# Minibinder mutations against a helix-turn-helix transcriptional regulator

The starting design is an 80-residue, largely helical minibinder with no reliably predicted way of sitting on its target, a helix-turn-helix transcriptional regulator (possibly a single domain of it). All structures and binding effects here are computed, and none is measured.

Target sequence: MVLVCTSGVISDRLRELMRQQHITQRSLASEIGLSFQLLNAKLHGRANYTSRDLVRIADFFDVSLDYLTGRSNYAKPLEVA

Starting design: FPEYDGLDSEEIEKMPHFKKEKPLADKYFDLAFAEFVKNNPELVERAKKEGILILFLAFDDYWESNADPIFDIIDAEIAQ

Predicted complex (target, then binder):
Amino acid sequence: MVLVCTSGVISDRLRELMRQQHITQRSLASEIGLSFQLLNAKLHGRANYTSRDLVRIADFFDVSLDYLTGRSNYAKPLEVA
Amino acid sequence: FPEYDGLDSEEIEKMPHFKKEKPLADKYFDLAFAEFVKNNPELVERAKKEGILILFLAFDDYWESNADPIFDIIDAEIAQ
Repeated sequence: MVLVCTSGVISDRLRELMRQQHITQRSLASEIGLSFQLLNAKLHGRANYTSRDLVRIADFFDVSLDYLTGRSNYAKPLEVA
Repeated sequence: FPEYDGLDSEEIEKMPHFKKEKPLADKYFDLAFAEFVKNNPELVERAKKEGILILFLAFDDYWESNADPIFDIIDAEIAQ
């Protein structure tokens, strides 16, 4: 597998989602069960996102994990026909 | 911080470095917000008319552009 998922890609997409939906960092932290300081640390690459974090973020914004991690450019999960 | 790798949020909250970082980050966040409000009176007036959310959203953009130097200061204070 040559695709690399980094916290930088996750942070960039998370910032975009927060901007689009008018969600502050403090509000998001409360929604996904993090302190503001810990969410901010993850956004700036000082800590990594856990799978629990990513699932909660994806559920809150209604987007796919593939989108958050940079494996897809589509915000919704890929559907199997 | 490599020492945070593989830790969940509860585990990170117990780490000595994070226990020192958290109150300092709270302090500098509050100071930065107060300074932002002082420096942006026209935005504050708009917020009174349109709702406080526009002020908080603008501050988040400001904070994200300026937080890295503040974390450098925090790290230096922790290292003392």

Each step mutates the binder and compares the result with the reference, the best design up to that point.

Step 1. K22I replaces Lys22 in helix 2, which has no assignable contacts yet. The variant is expected to bind on par with the reference. Its placement is just as uncertain, so little can be read into the swap, and the starting design stays.

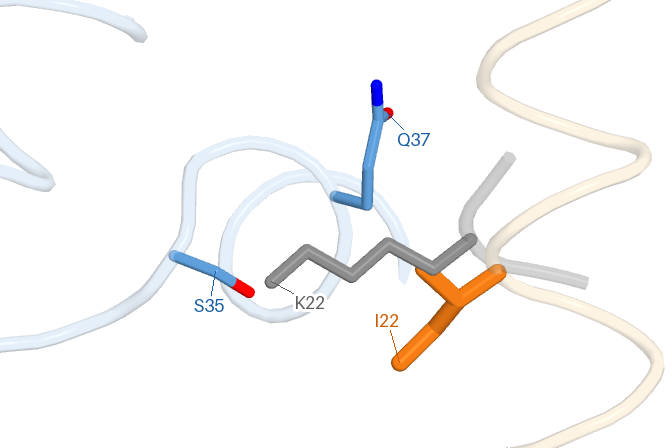
K22I near target Ser35 and Gln37, with the old side chain gray, the new one orange and target residues blue. The close-ups each come from a single predicted structure, whose polar contacts are dashed; the description keeps to bonds found in a majority of the models.

Step 2. A25H/F56N changes Ala25 in helix 2 and Phe56 in helix 4, neither with known partners. After these mutations, the predicted affinity is higher and a defined pose emerges. His25 rests against target Phe36 and Gln37 and hydrogen-bonds to Asn40, while binder Asn56 only grazes target Thr24. An imidazole offers both a flat face and polar nitrogens, which may suit this mixed patch, although neither mutation is tested alone. Both are carried forward.

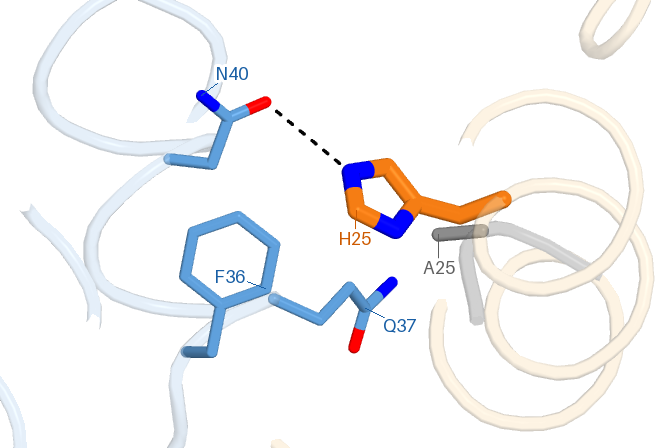
A25H with target Phe36, Gln37 and Asn40.

Step 3. K22Q/L57H alters Lys22, which lies against target Gln37, and Leu57 in helix 4, which covers target His22, Ile23 and Thr24. The pair is worth a look because it is predicted to impair binding. The pose becomes uncertain again. A polar ring may fit that target loop less well than leucine, but the glutamine could also be responsible. Both are dropped.

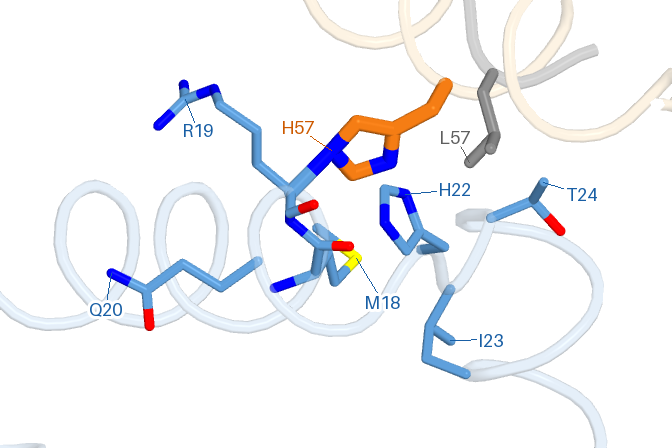
L57H beside target Arg19, His22, Ile23 and Thr24.

Step 4. F1W/D5T/E13S changes loop residues Phe1, which leans on target Arg46, and Asp5, which hydrogen-bonds to target Asn48. In helix 1, it shortens Glu13, a hydrogen-bond partner of target Ser35. This variant is predicted to bind more weakly than the reference. It has no dependable pose, and the loss cannot be pinned on any single mutation. None is kept.

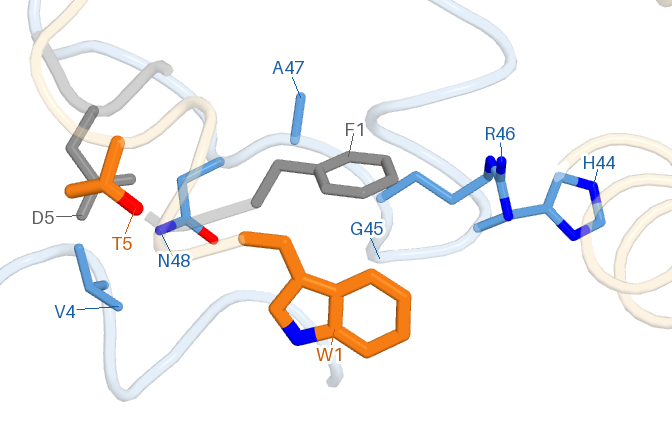
F1W/D5T laid onto the earlier pose, near target Arg46 and Asn48.

Step 5. E64D shortens Glu64 in helix 4, which forms a salt bridge with target Arg15, hydrogen-bonds to Gln25, Asn40 and His44, and packs against His44. After E64D, the predicted affinity is about the same. Aspartate gives up Asn40 and the packing but retains the other polar links, which may be enough here. The reference keeps glutamate.

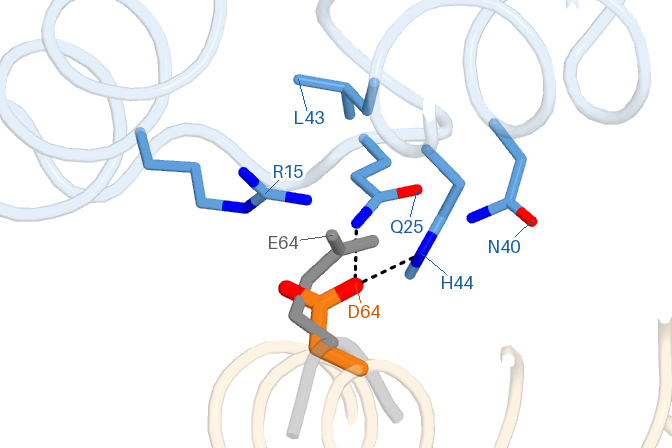
E64D among target Arg15, Gln25, Asn40, Leu43 and His44.

Step 6. F29W enlarges Phe29 in helix 2, which sits against target Phe36. It deserves a look because it is predicted to improve binding. Trp29 has the same partner, and binder Glu64 now also packs against target Arg15. The broader indole probably covers the target's aromatic ring more fully. Trp29 joins the reference.

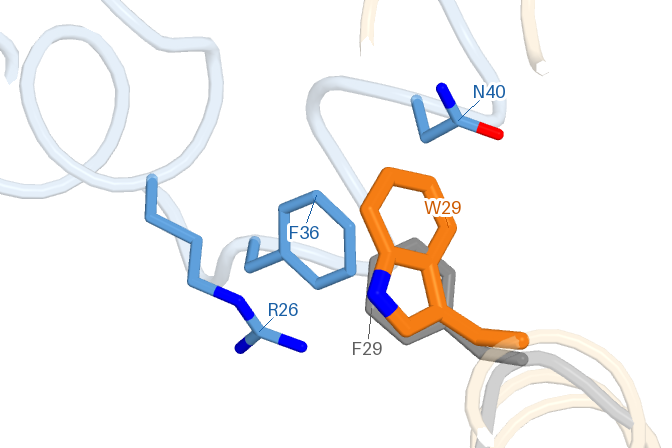
F29W with target Arg26, Phe36 and Asn40.

Step 7. F1M replaces the N-terminal Phe1, which packs against target Arg46 and shares a backbone-to-backbone hydrogen bond with it. The F1M variant is expected to bind more strongly than the reference. Met1 makes the same contacts, so these do not explain the gain, though a flexible chain might settle more easily along the arginine. Met1 is kept.

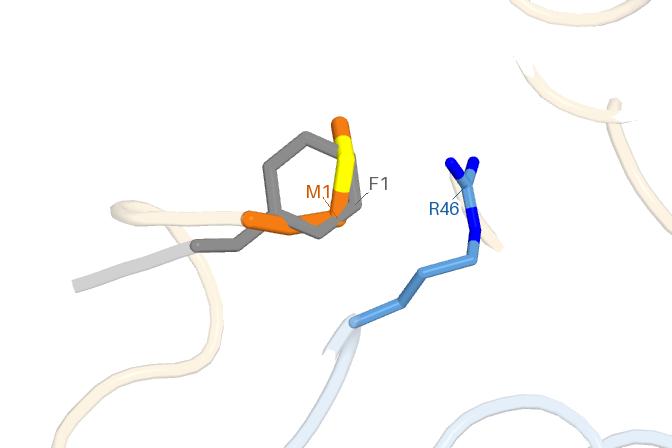
F1M next to target Arg46.

Step 8. E64D returns in the updated reference, where Glu64 has its earlier polar partners and packs against target Arg15, Leu43 and His44. This time the predicted affinity is lower. Asp64 loses target Leu43 and Asn40, and binder Asp68 loses its hydrogen bond to target His44. The shorter chain may have more to give up in this snugger arrangement. Glu64 stays.

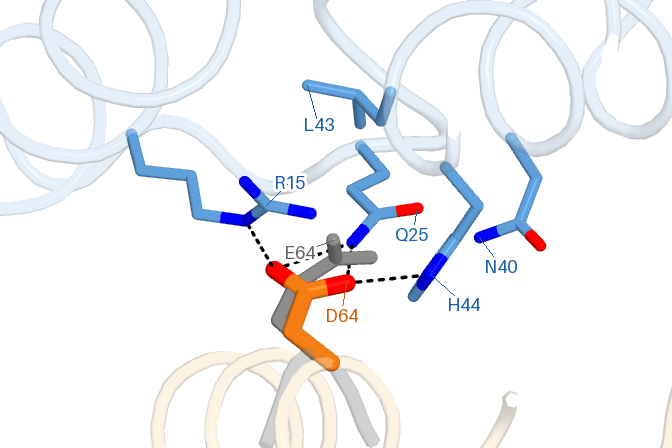
E64D with target Arg15, Gln25, Asn40, Leu43 and His44.

Step 9. E13V removes the carboxylate through which Glu13 hydrogen-bonds to target Ser35. It is instructive because it is predicted to impair binding severely. Val13 only brushes target Leu38, and a new hydrogen bond from binder Ser9 to target Lys42 does not compensate. Valine is short and cannot accept a side-chain hydrogen bond, which likely matters beside the serine. It is discarded.

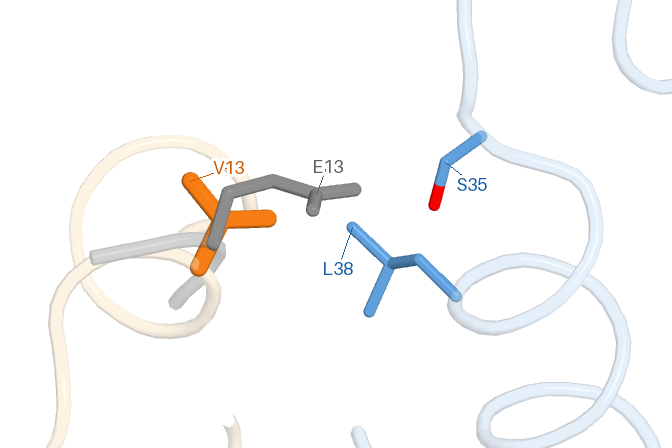
E13V near target Ser35 and Leu38.

Step 10. F18Y/D60E changes Phe18 in helix 2, which packs against target Gln37 and Leu38 and hydrogen-bonds to Gln37 through its backbone. It also lengthens Asp60 in helix 4, which contacts target Thr24 and Gln25 and hydrogen-bonds to the Gln25 backbone. The variant is predicted to bind more weakly than the reference. Glu60 keeps those contacts, whereas Tyr18 trades its own for hydrogen bonds to target Ser35 and the Leu38 backbone. Binder Asp26 gains packing against target Gln37, and binder Asp68 lets go of target His44. Lost aromatic packing is a plausible cause, though not an isolated one. Neither mutation is kept.

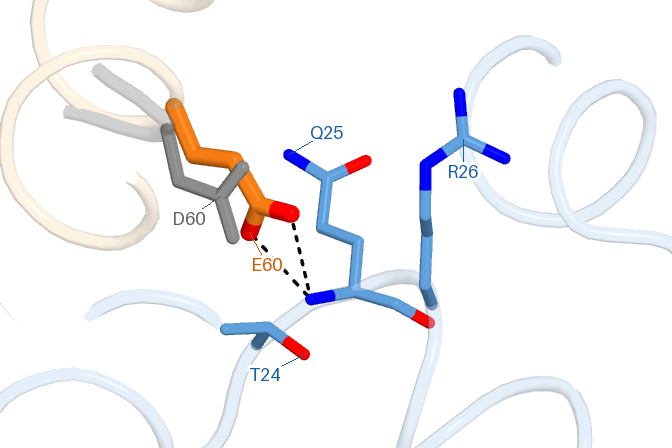
D60E with target Thr24, Gln25 and Arg26.

Step 11. L53Y enlarges Leu53 in helix 4, which is only just in reach of target His22 and Thr24. After L53Y, the predicted affinity is far lower. Tyr53 does pack against target His22, and binder Glu21 gains a hydrogen bond to target Gln37. However, the hydrogen bonds from binder Met1 to target Arg46 and from binder Asp68 to target His44 disappear. The bulky ring may shift the whole binder. Leu53 stays.

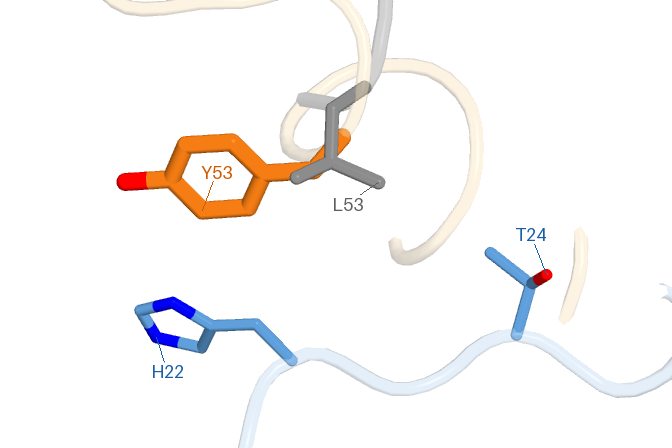
L53Y beside target His22 and Thr24.

Step 12. F18L/D61L replaces Phe18, lying against target Gln37 and Leu38, and Asp61 in helix 4, which forms a salt bridge with target Arg19. The pair merits attention because it is predicted to weaken binding greatly. No trustworthy pose remains. Leucine supplies neither the aromatic face nor the negative charge, and either loss could be decisive. The reference is unchanged.

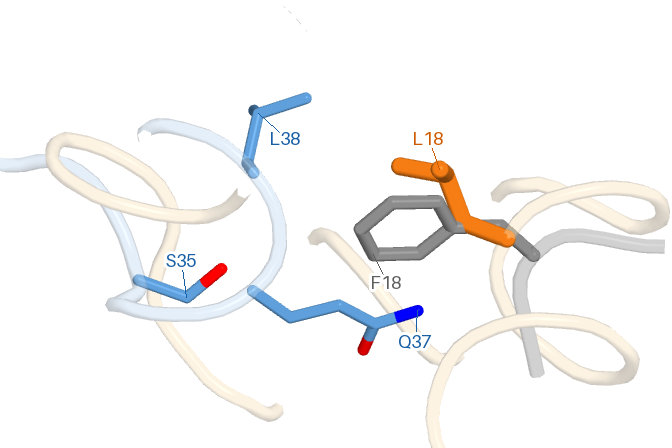
F18L laid onto the earlier pose, near target Ser35, Gln37 and Leu38.

Step 13. P23K/A32L/E64D combines mutations of Pro23 and Ala32, helix 2 residues with no lasting target contact, with the shortening of Glu64 beside target Arg15, Gln25, Asn40, Leu43 and His44. The variant is expected to bind more strongly than the reference. Lys23 and Leu32 remain off the interface. Asp64 packs only against target His44 but now retains all of glutamate's polar links, including target Asn40. Binder Glu13 gains a hydrogen bond to the target Ser35 backbone, and binder Ala67 meets target His44. Binder Tyr4 and Asp60 lose their packing against target Ala47 and Thr24, respectively, and binder His25 loses its hydrogen bond to target Asn40. Since E64D alone has not helped, the helix 2 changes may contribute indirectly, perhaps by replacing a helix-straining proline. All three are carried forward.

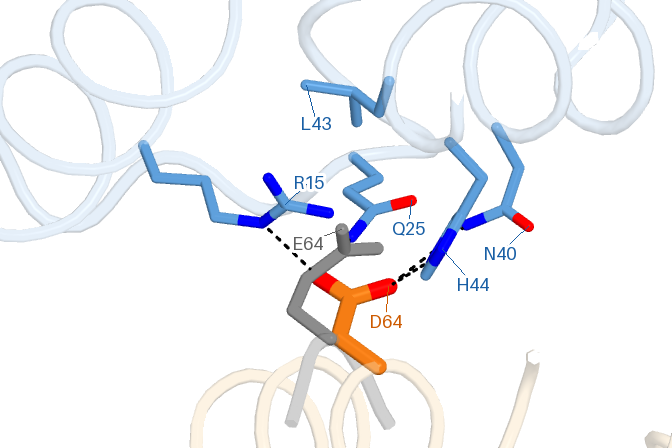
E64D surrounded by target Arg15, Gln25, Asn40, Leu43 and His44.

Step 14. E13K reverses the charge of Glu13, which now hydrogen-bonds to both the side chain and backbone of target Ser35 and lies against Leu38. After E13K, the predicted affinity is far lower, and the pose is unresolved. Lysine has length but, like valine, no side-chain acceptor, which suggests that the site needs the carboxylate. Glu13 stays.

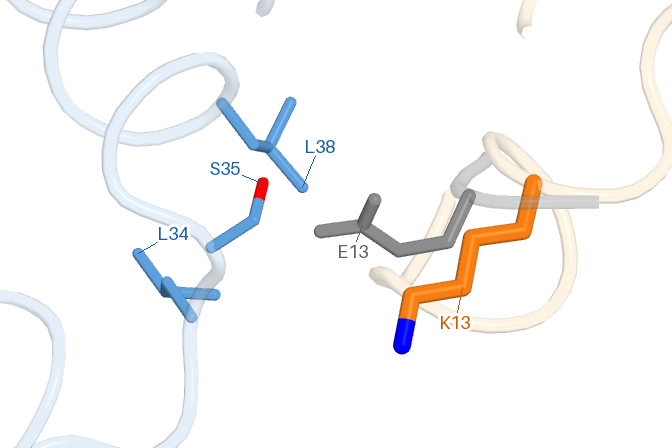
E13K laid onto the earlier pose, near target Leu34, Ser35 and Leu38.

Step 15. K19Q/K22A/V37K changes three helix 2 residues, of which only Lys22 steadily touches the target, at Gln37. The set is worth noting because it is predicted to leave binding about where it is. Ala22 still meets target Gln37, while binder Gln19 and Lys37 make no persistent contact. The part of residue 22 nearest the backbone may be all that this contact needs. The set is not adopted.

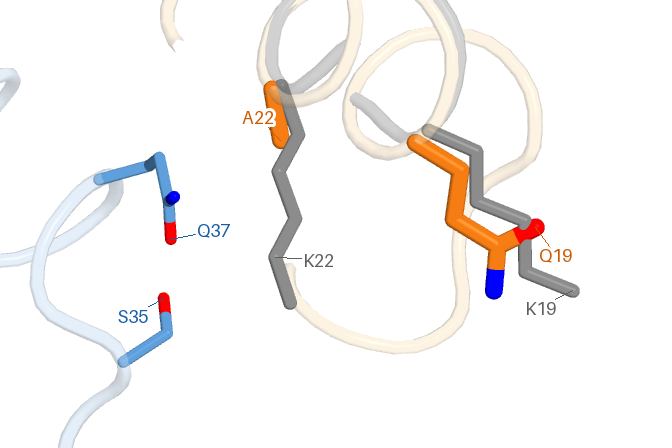
K22A and K19Q near target Ser35 and Gln37.

Step 16. A76E adds a charge late in helix 4, where Ala76 is clear of the target. The variant is predicted to bind on par with the reference. Glu76 finds no partner either, which probably explains the indifference. Ala76 stays.

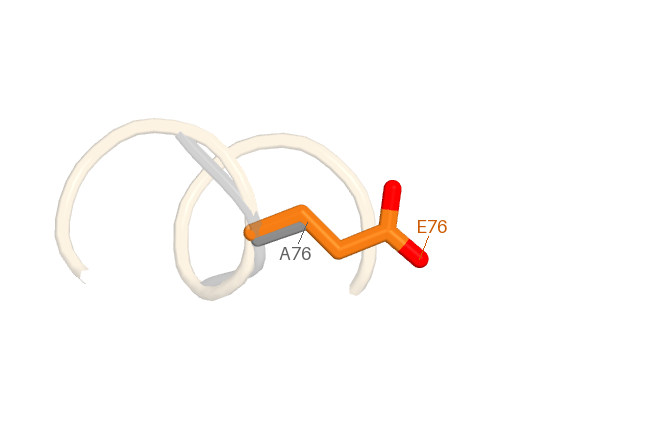
A76E, with no target residue close enough to draw.

Step 17. N66I replaces Asn66 in helix 4, another residue without a stable target contact. After N66I, the predicted affinity is far lower. Ile66 also stays off the target, yet the interface rearranges. Binder Glu13 loses the target Ser35 backbone, and binder Asn56 replaces Leu57 against target His22. Binder His25 switches from packing to hydrogen bonding with target Asn40, and binder Tyr4 regains target Ala47. A β-branched side chain may distort the helix, though the contacts do not settle the cause. Asn66 stays.

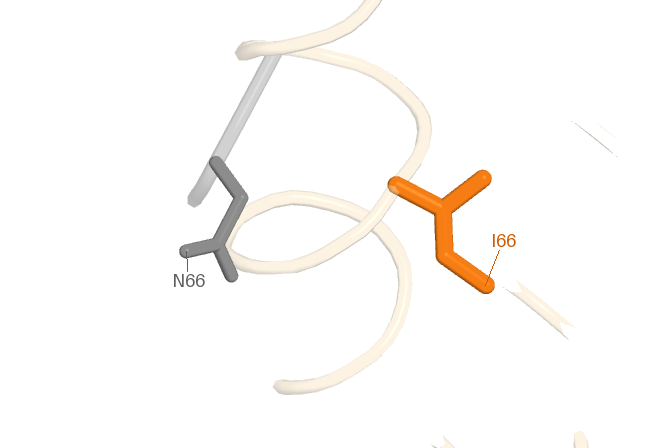
N66I with the old binder laid onto the new pose and no target residue close enough to draw.

Step 18. K22A/V37K revisits Lys22, against target Gln37, and the non-contacting binder Val37, this time leaving Lys19 alone. It is worth a look because it is predicted not to move binding appreciably. Ala22 again touches target Gln37 and binder Lys37 has no steady partner, supporting the idea that the long side chain at 22 is dispensable. The reference stands.

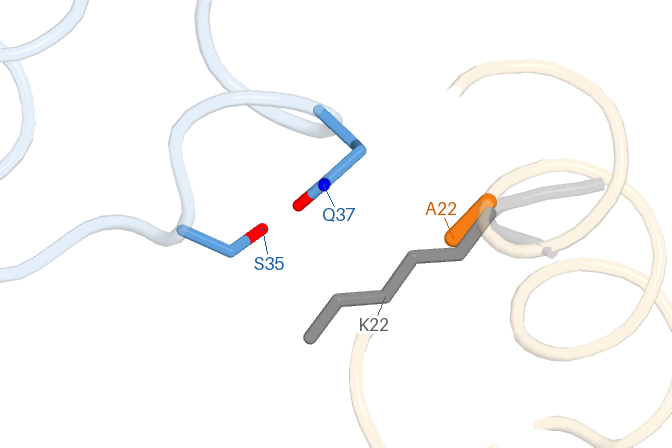
K22A beside target Ser35 and Gln37.

The best design comes from step 13 and carries F1M/P23K/A25H/F29W/A32L/F56N/E64D. It has a confidently modelled interface and is predicted to bind far better than the start.

Final design: MPEYDGLDSEEIEKMPHFKKEKKLHDKYWDLLFAEFVKNNPELVERAKKEGILILNLAFDDYWDSNADPIFDIIDAEIAQ

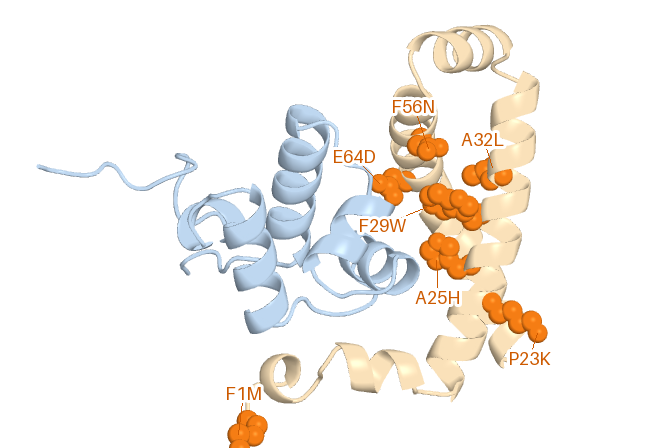
The final complex, with the target pale blue, the binder pale orange and side chains that differ from the start as orange spheres.

## What the predictions favor

On target Ser35 to Asn40, the predictions favor a polar anchor beside aromatic packing. Binder Glu13 holds target Ser35, binder Ile12 and Phe18 cover target Leu38, and binder His25 and Trp29 lie against target Phe36. Target Gln37 is met by binder Phe18, Lys22, His25 and Asp26. Single mutations support glutamate at 13, tryptophan at 29 and methionine at 1, although Met1 is not among the final model's main contacts.

The target's arginines appear to want acids: binder Asp64 for Arg15, Asp61 for Arg19, and Glu21 and Asp75 for Arg46. The better acid at 64 depends on the rest of the binder. Along helix 4, Leu57 covers the target loop from His22 to Thr24, Asp60 bonds to the target Gln25 backbone, Trp63 bonds to target Asn40, and Ala67 and Phe71 pack against target His44.

The predictions disfavor valine or lysine at binder position 13, tyrosine at 53 and isoleucine at 66. Replacing Phe18, Leu57 or Asp61 also looks risky, though each is tested only in combination. Positions 19, 22, 37 and 76 tolerate K19Q, K22A, V37K and A76E, but position 66 warns that a residue away from the target is not automatically free to change.